The target is an N-acetyltransferase from Gammaproteobacteria.

Target sequence: MIPTLKSNRIILRPYQQSDAKTVQKLAGQKIIAEMTANIPHPYLDGMAEDWISKHVQWFNDRETIVLAIELVDSGSLIGTISITQINGAAGNLGYWLGVPYWGKGYCTEAAALLIEYGFNEFDLDLIYARHLPENPASGKVMIKNGFTYKNDVLVGDRELKHYELPRSEWRKIK

Starting binder: MKKLTEEEKAEVEAMKKELRKLREKYKNNPDGEYTEEQEKELRALARALYEKFPEEAIAGPGN

Here is the predicted structure of the unmutated complex.
Amino acid sequence: MIPTLKSNRIILRPYQQSDAKTVQKLAGQKIIAEMTANIPHPYLDGMAEDWISKHVQWFNDRETIVLAIELVDSGSLIGTISITQINGAAGNLGYWLGVPYWGKGYCTEAAALLIEYGFNEFDLDLIYARHLPENPASGKVMIKNGFTYKNDVLVGDRELKHYELPRSEWRKIK
Amino acid sequence: MKKLTEEEKAEVEAMKKELRKLREKYKNNPDGEYTEEQEKELRALARALYEKFPEEAIAGPGN
């Protein structure tokens, strides 16, 4: 069952179909696509609904964990955090926030929750993350969570900054 | 997720690359917004990708 995880300011929860319009509104902004590797743009009608409809199957198949980031105080949906491309004991941390919610530490806080779940409950040995060179703020989220830069990787025609966090290193900083 | 052949993976990457090229071409519009014609052009290409490779078009939550 897809988990719910909580901190002081945020709740990470399963998506619902009623979230789809907010996902399209927030994630469909041009700057989000420019700063991320994998968010579709233009963000077409039906895409968010279709994406949300896959989450349970992806979780049950141990391929992908996707959680909505919700503010405790307002109940507002503000973004997404995920571990994708799970293969054996490794998974790819990904996230985005709607533009109004940037610069407040929400991604760092959300990542800490999902990383702990990934190591302790999902039994991963390695979590990795990648960002576009033009989005160093994403790299700072990784560094604050204990990731280490390793190398660049080529994904399609784009070179991304690749960071890793082994379970053994995470346990040292916990 | 549906497995793709190597040829299908290459097609997906080519379509995504064309979308990125088109977005780059239009990034310096005066008001930061696409014109109606630019928006239609972008949506047509995005629609073609989505119709042919739906899971690939919606994949990835960011970074």

All structures and binding effects here are model predictions, so experiments could show something different.

## Variant 1: I58→T

One would expect the I58→T variant to bind the target more weakly than the starting design. The binder's I58, in helix 3, packs against the target's M47, D50 and W51, while threonine only grazes the surface around W51. Being smaller and more polar, it probably covers this largely hydrophobic patch less well. The binder's Y50 also loses a hydrogen bond to the backbone of target G46, and gains elsewhere, including a salt bridge from binder K17 to target D157, do not compensate. I58 stays.

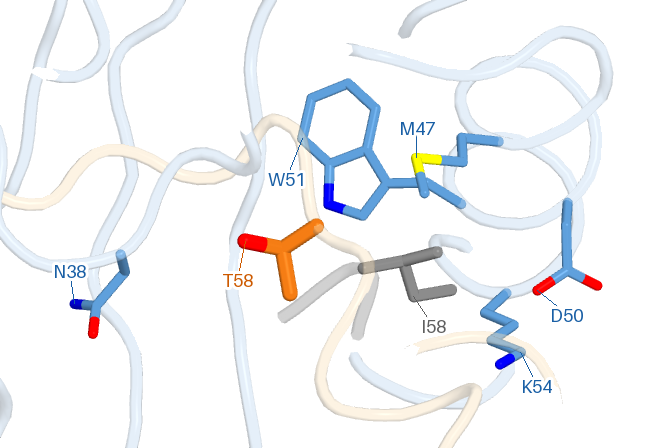
I58→T near target N38, M47, D50, W51 and K54, with the old side chain gray, the new one orange and target residues blue. Only one of the repeated predictions is pictured each time, with dashes for its possible hydrogen bonds; the text follows the consensus of the predictions, so the two can differ.

## Variant 2: R23→L + Y34→E + G62→Y

Given R23→L + Y34→E + G62→Y, predicted binding drops sharply, and the binder has no reliable placement. Beforehand, its R23 in helix 1 hydrogen-bonds to the backbone of target H41, its loop residue Y34 rests on target K30, and its G62 skims target G94, Y95 and W96. Leucine cannot make that hydrogen bond, glutamate lacks the ring, and tyrosine needs far more room than glycine. Any of these could be responsible, and none is kept.

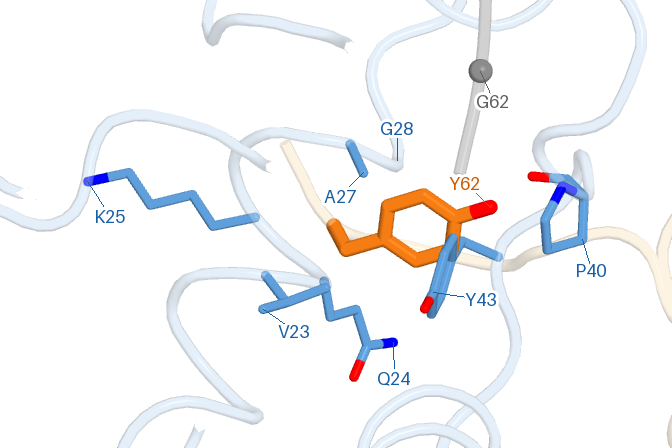
G62→Y laid onto the earlier pose, with target V23, Q24, K25, A27, G28, P40 and Y43.

## Variant 3: L19→Q + P61→L + N63→Q

As for L19→Q + P61→L + N63→Q, this binder is predicted to bind more tightly. The pose shifts, and binder position 61, in the C-terminal tail, switches partners. Proline lies on target S82, T84 and G94, whereas leucine packs against P40, Y43, M47 and W51 and makes a backbone hydrogen bond to W96. Those nonpolar and aromatic neighbors suit leucine, which, unlike proline, also has a backbone NH to offer.

The binder's Q63 gives up asparagine's hydrogen bonds to the backbone of target L93, Y95 and R130 and bonds to T84 instead. Its position 19 goes from brushing target H41 and P42 to no lasting contact. Leucine's packing is a plausible source of the gain, but the changes come as a set. All three carry forward in the best design so far.

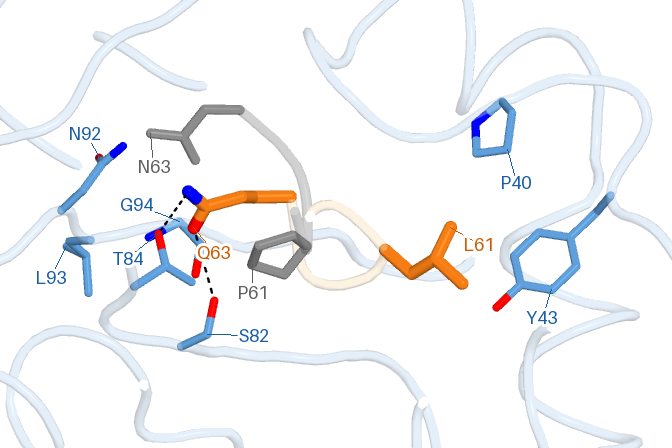
P61→L and N63→Q, with the old binder laid onto the new pose, near target P40, Y43, S82, T84, N92, L93 and G94.

## Variant 4: E39→L

The E39→L variant should, by prediction, bind more weakly than the best design so far. The binder's E39, in helix 2, only brushes target P42, and leucine finds no stable partner. The contacts say little about why, though a greasy side chain may simply gain nothing here. E39 is retained.

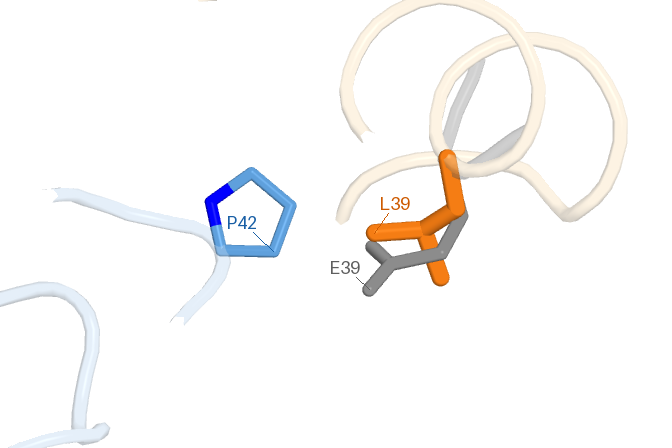
E39→L beside target P42.

## Variant 5: R47→F + Y50→V + G62→D

With R47→F + Y50→V + G62→D, computed binding falls steeply. In binder helix 2, R47 lightly touches target L44, while Y50 packs on L44 and M47 and hydrogen-bonds to D50 and the G46 backbone. The variant sits differently, with F47 and V50 against target Y128 and D62 making no steady contact. Valine has neither tyrosine's reach nor its hydroxyl, so a lost anchor is plausible, but the other changes could contribute. The set is discarded.

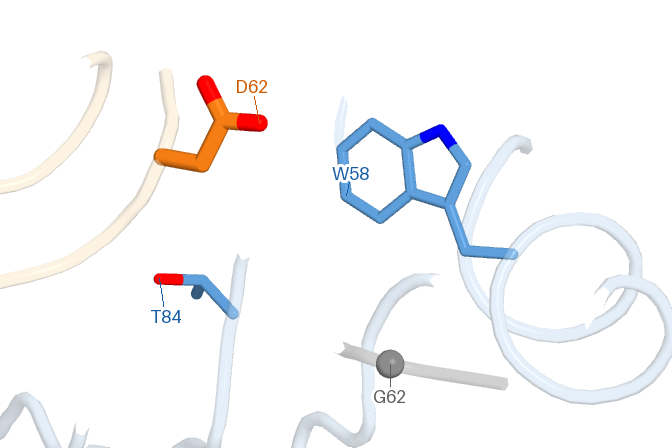
G62→D, with the old binder laid onto the new pose, near target W58 and T84.

## Variant 6: R43→E

For R43→E, the prediction is tighter binding. Arginine in binder helix 2 packs on target P42 and L44, and glutamate merely grazes them. The binder also loses R23's hydrogen bond to target H41 and L42's packing on target P42, so the contacts do not explain the gain. Negative charge might suit a target stretch with histidine at 41, or help the binder's own helix, but that is speculation. E43 joins the best design so far.

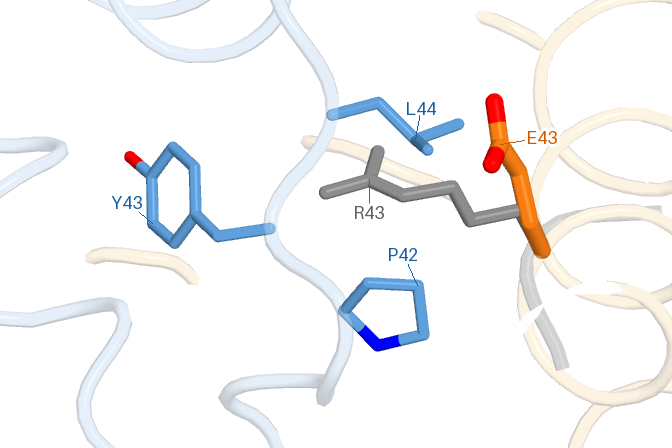
R43→E beside target P42, Y43 and L44.

## Variant 7: M1→L

One would expect M1→L to bind about as tightly as the best design so far. The binder's N-terminal methionine rests on target W58, while leucine makes no lasting contact. Chain ends are often mobile, which may be why this contact seems worth little. M1 stays.

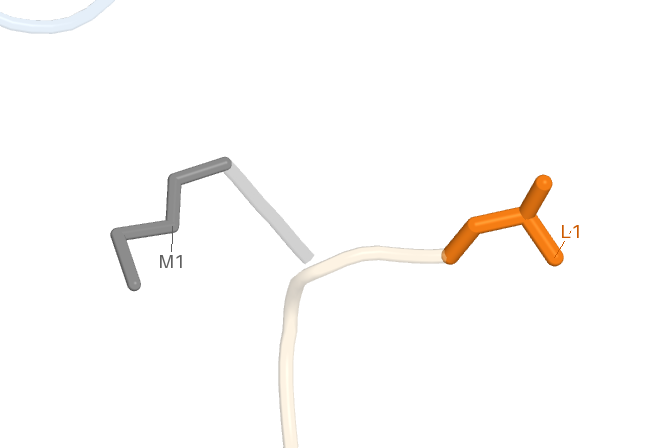
M1→L, with the old binder laid onto the new pose and no target residue close enough to draw.

## Variant 8: A57→Q

Predicted binding, given A57→Q, drops sharply. The binder's A57, in helix 3, just touches target M47, and with glutamine there is no trustworthy pose. Alanine probably fits a tight space next to binder I58 that cannot take a longer, polar side chain, so a light contact need not mean a free position. A57 is kept.

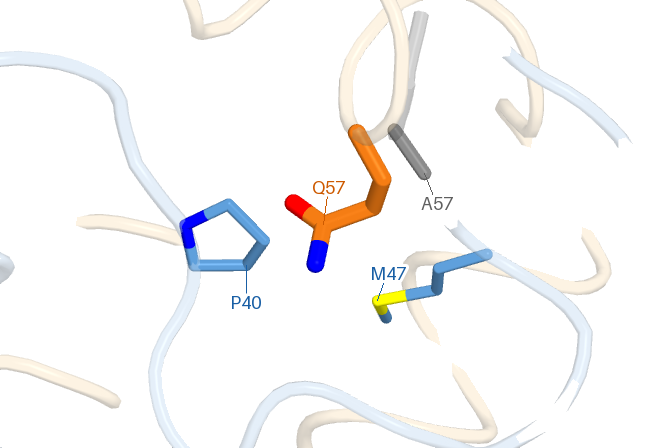
A57→Q near target P40 and M47.

## Variant 9: L61→M

Regarding L61→M, the binder is predicted to hold on about as well as the best design so far. Methionine in the tail reproduces leucine's packing on target P40, Y43, M47 and W51, along with the backbone hydrogen bond to W96. This pocket appears to accept either nonpolar side chain of roughly this size. With no clear gain, L61 remains.

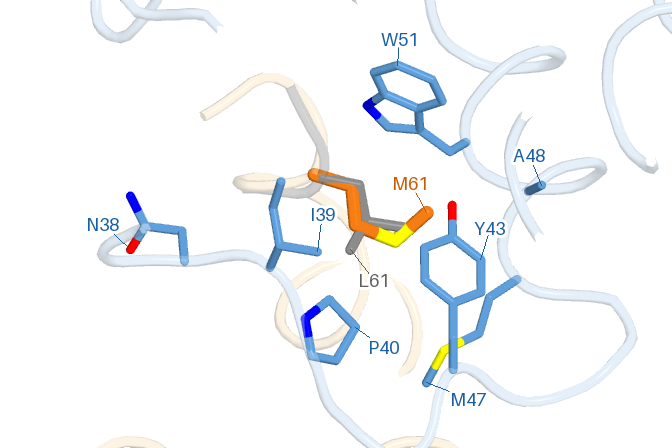
L61→M among target N38, I39, P40, Y43, M47, A48 and W51.

## Variant 10: L61→R

The L61→R variant is expected to bind more weakly than the best design so far. Arginine leaves leucine's pocket, loses the bond to target W96 and only skims target N38, W58, T84 and Q85. The binder's Q63 also loses its hydrogen bond to target T84. Burying a charge among nonpolar residues is costly, which would explain why methionine is tolerated and arginine is displaced. L61 stays.

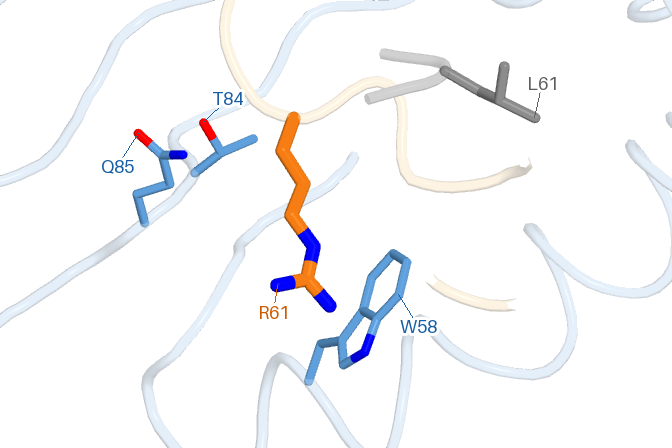
L61→R, with the old binder laid onto the new pose, near target W58, T84 and Q85.

## Variant 11: I58→F

With I58→F, modelled binding drops. Phenylalanine keeps isoleucine's contacts with target M47, D50, W51 and K54 and adds W58, but the binder's L61 loses its packing on target P40 and M47. The larger ring seems to gain surface at its neighbor's expense. Taken with the threonine result, this suggests position 58 needs a medium-sized hydrophobic residue, and isoleucine is retained.

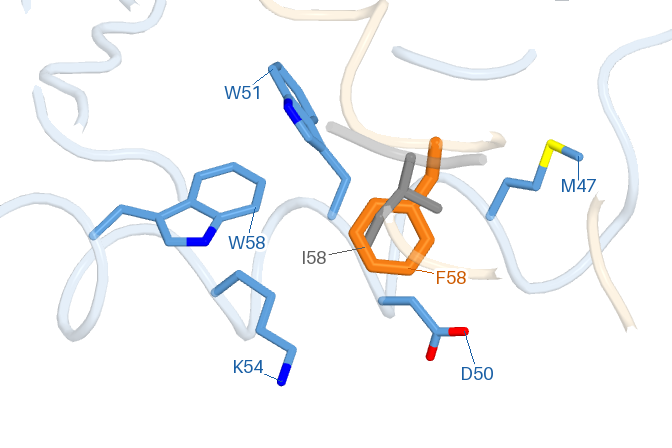
I58→F against target M47, D50, W51, K54 and W58.

## Variant 12: Q63→M

As for Q63→M, the binder is predicted to bind more loosely. Its terminal glutamine hydrogen-bonds to target S82, T84 and the G94 backbone, all on strands. Methionine packs on target N38 and T84 but makes none of those bonds, though binder G62 picks up a backbone bond to S82. The two side chains are similar in length, so the missing amide is the likely cause. Q63 is kept.

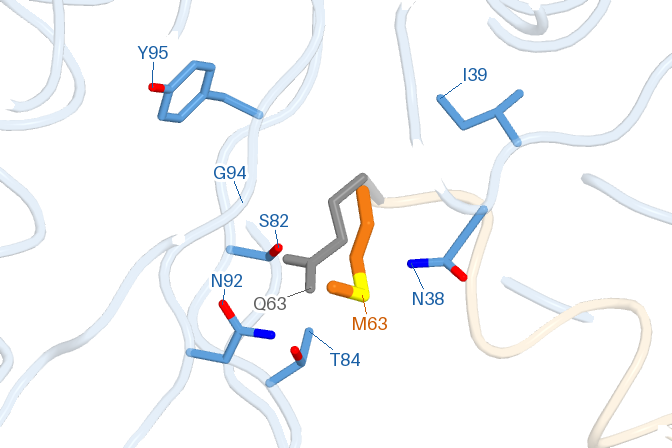
Q63→M near target N38, I39, S82, T84, N92, G94 and Y95.

## Variant 13: A46→V

One would expect the A46→V variant to bind more tightly than the best design so far. Alanine in binder helix 2 packs on target P42 and L44, while valine reaches P40, L44 and M47. Its extra methyl groups probably fill space beside the patch that binder L61 occupies. The binder's E39 also gains a hydrogen bond to target H41, and its E43 settles onto target P42 and L44. V46 carries forward.

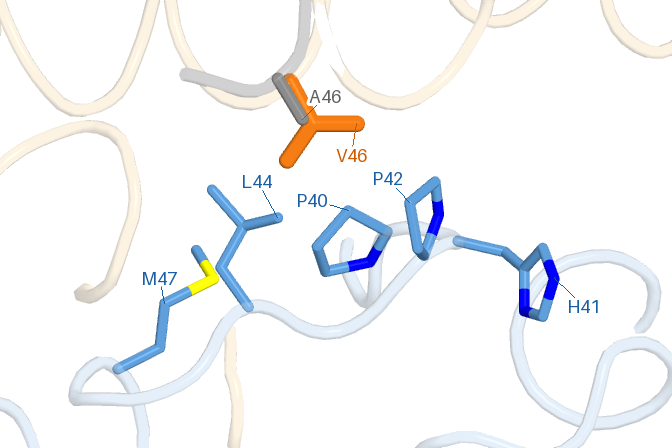
A46→V among target P40, H41, P42, L44 and M47.

## Variant 14: K16→R + Y34→F + E55→R

Given K16→R + Y34→F + E55→R, predicted binding drops. In binder helix 1, R16 hydrogen-bonds to target N38 where lysine has no steady partner. F34 keeps tyrosine's packing on target K30 and H41, and position 55 in helix 3 trades a hydrogen bond to target W58 for a salt bridge with target E63. However, binder V46 loses target M47, and binder Y50 loses its bond to the target's G46 backbone. Those central losses may outweigh the new polar contacts, though no single change can be blamed. None is adopted.

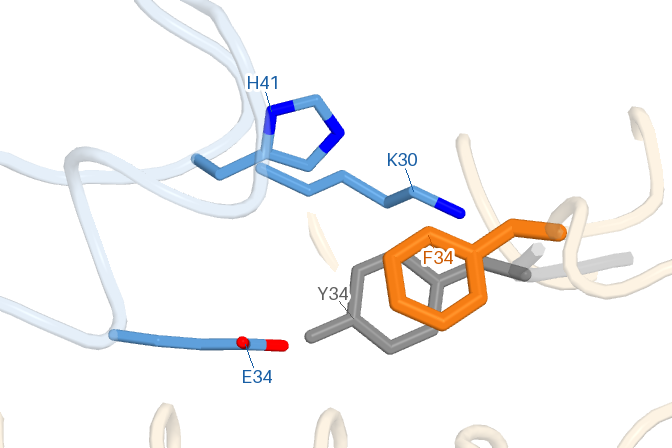
Y34→F beside target K30, E34 and H41.

## Variant 15: L22→A

For L22→A, the prediction is binding on a par with the best design so far. Neither side chain at this position in binder helix 1 makes lasting contact with the target, which fits the lack of effect. L22 is left in place.

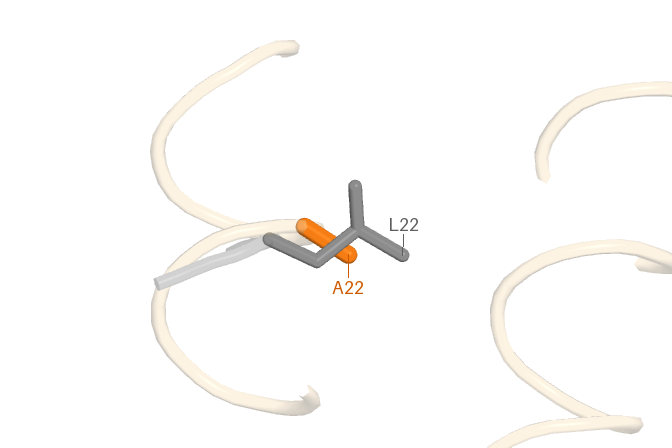
L22→A, with no target residue close enough to draw.

## Variant 16: E43→L

The E43→L variant is expected to bind far more weakly than the best design so far. The binder's E43 packs on target P42 and L44, so leucine might look like a natural match, yet it leaves no dependable pose. Both arginine and glutamate support a complex, hinting that this position needs a polar tip, perhaps because it stays partly in water. The contacts do not account for so large a loss. E43 stays.

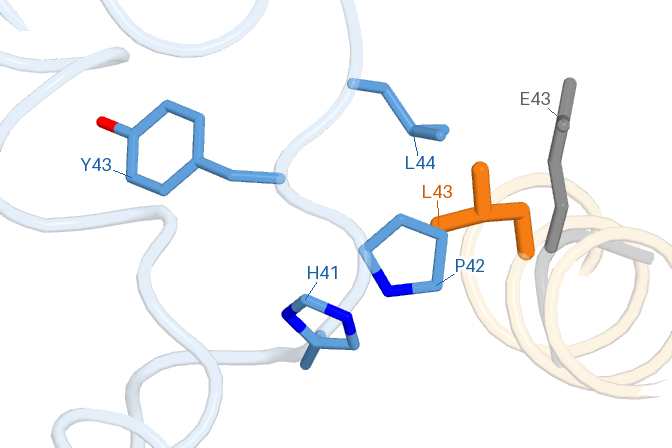
E43→L laid onto the earlier pose, with target H41, P42, Y43 and L44.

## Variant 17: M1→K + G62→F + Q63→Y

With M1→K + G62→F + Q63→Y, computed binding falls steeply. The binder's K1 loses methionine's contacts with target W58 and E63. Its F62 packs on target I39, W51, T80 and G94 through W96, much of which glycine only skims, and its Y63 moves toward target R130, H131 and L160, abandoning glutamine's hydrogen bonds. Binder V46 and L61 both lose target M47, and L61 loses its bond to target W96. The rings may crowd the tail out of position, although their effects cannot be separated. All three changes are dropped.

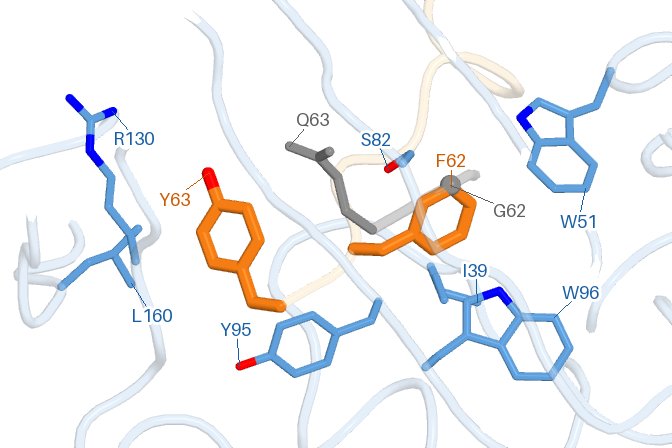
G62→F and Q63→Y, with the old binder laid onto the new pose, near target I39, W51, S82, Y95, W96, R130 and L160.

## Variant 18: L49→E

Regarding L49→E, the binder is predicted to bind more loosely. Neither residue at this position in binder helix 2 steadily touches the target, so the contacts offer no explanation. Leucine may help hold the binder's own helices together, a job that a charged side chain does poorly. L49 is retained.

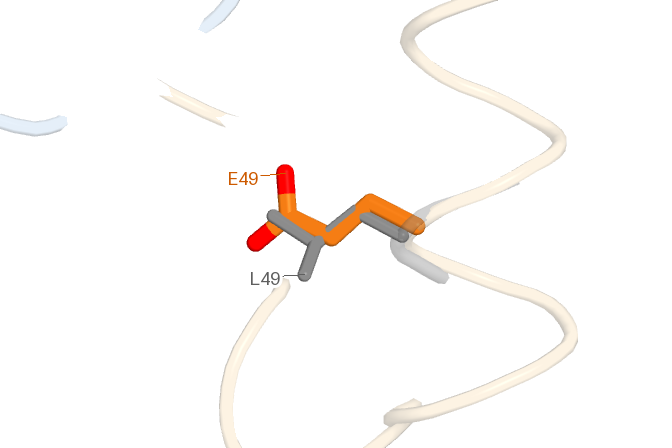
L49→E, with no target residue close enough to draw.

## Variant 19: E13→N + R47→M + Q63→T

One would expect E13→N + R47→M + Q63→T to bind more weakly than the best design so far. In binder helix 1, N13 still packs on target G156 and removes a like-charge pairing with target D157, while binder M47 keeps arginine's contact with target L44. The shorter T63 hydrogen-bonds to target N38 but loses glutamine's bonds to A37, S82, T84 and G94. Binder E39, V46 and Y50 also lose contacts. The tail is a reasonable suspect given Q63→M, but it is not isolated here. The set is not kept.

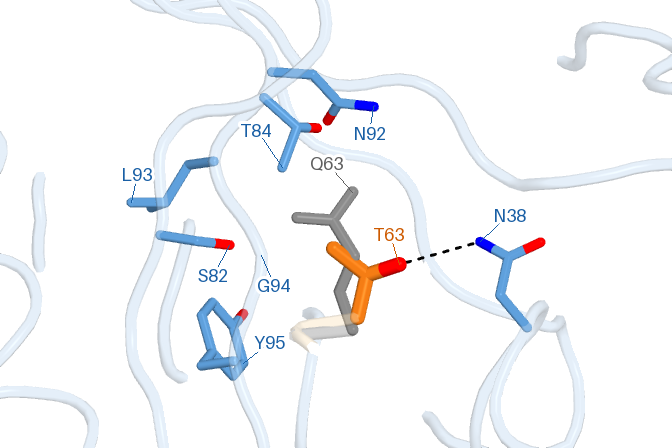
Q63→T near target N38, S82, T84, N92, L93, G94 and Y95.

## The best design

Variant 13 is the best overall, combining L19→Q + R43→E + A46→V + P61→L + N63→Q. It has a confidently modelled interface and is predicted to bind far more tightly than the start.

Final binder: MKKLTEEEKAEVEAMKKEQRKLREKYKNNPDGEYTEEQEKELEALVRALYEKFPEEAIAGLGQ

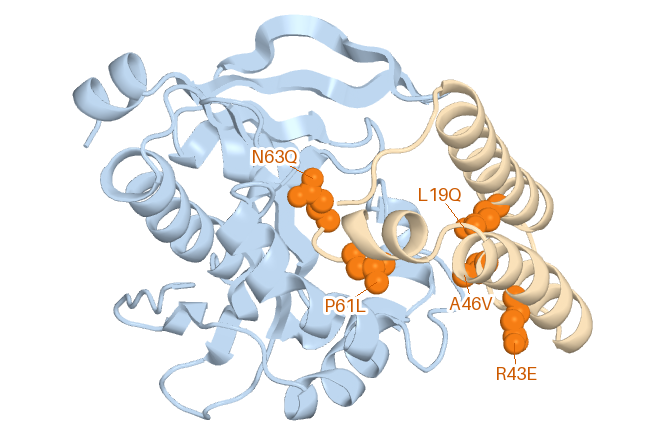
The final complex, with the target pale blue, the binder pale orange and side chains that differ from the start as orange spheres.

## What this target wants

The predictions favor well-fitted nonpolar side chains on the target's P40, Y43, L44, M47 and W51. On the binder, that means valine at 46, isoleucine at 58, leucine or methionine at 61, and a small alanine at 57. Binder Y50 adds packing and hydrogen bonds to target D50 and the G46 backbone, though it is never changed alone.

Around that core, they favor polar residues: glutamine at binder position 63 to bond with target S82, T84 and G94, and glutamate at 39 and 43 along the target's H41–L44 loop. The binder's R20 keeps a salt bridge to target D157 in both the starting and final models, but its value is untested.

The predictions argue against charge at binder positions 49 or 61, leucine at 39 or 43, glutamine at 57, and either threonine or phenylalanine at 58. Glycine is the cautious choice at 62, since every replacement comes with a large predicted loss, although always alongside other changes.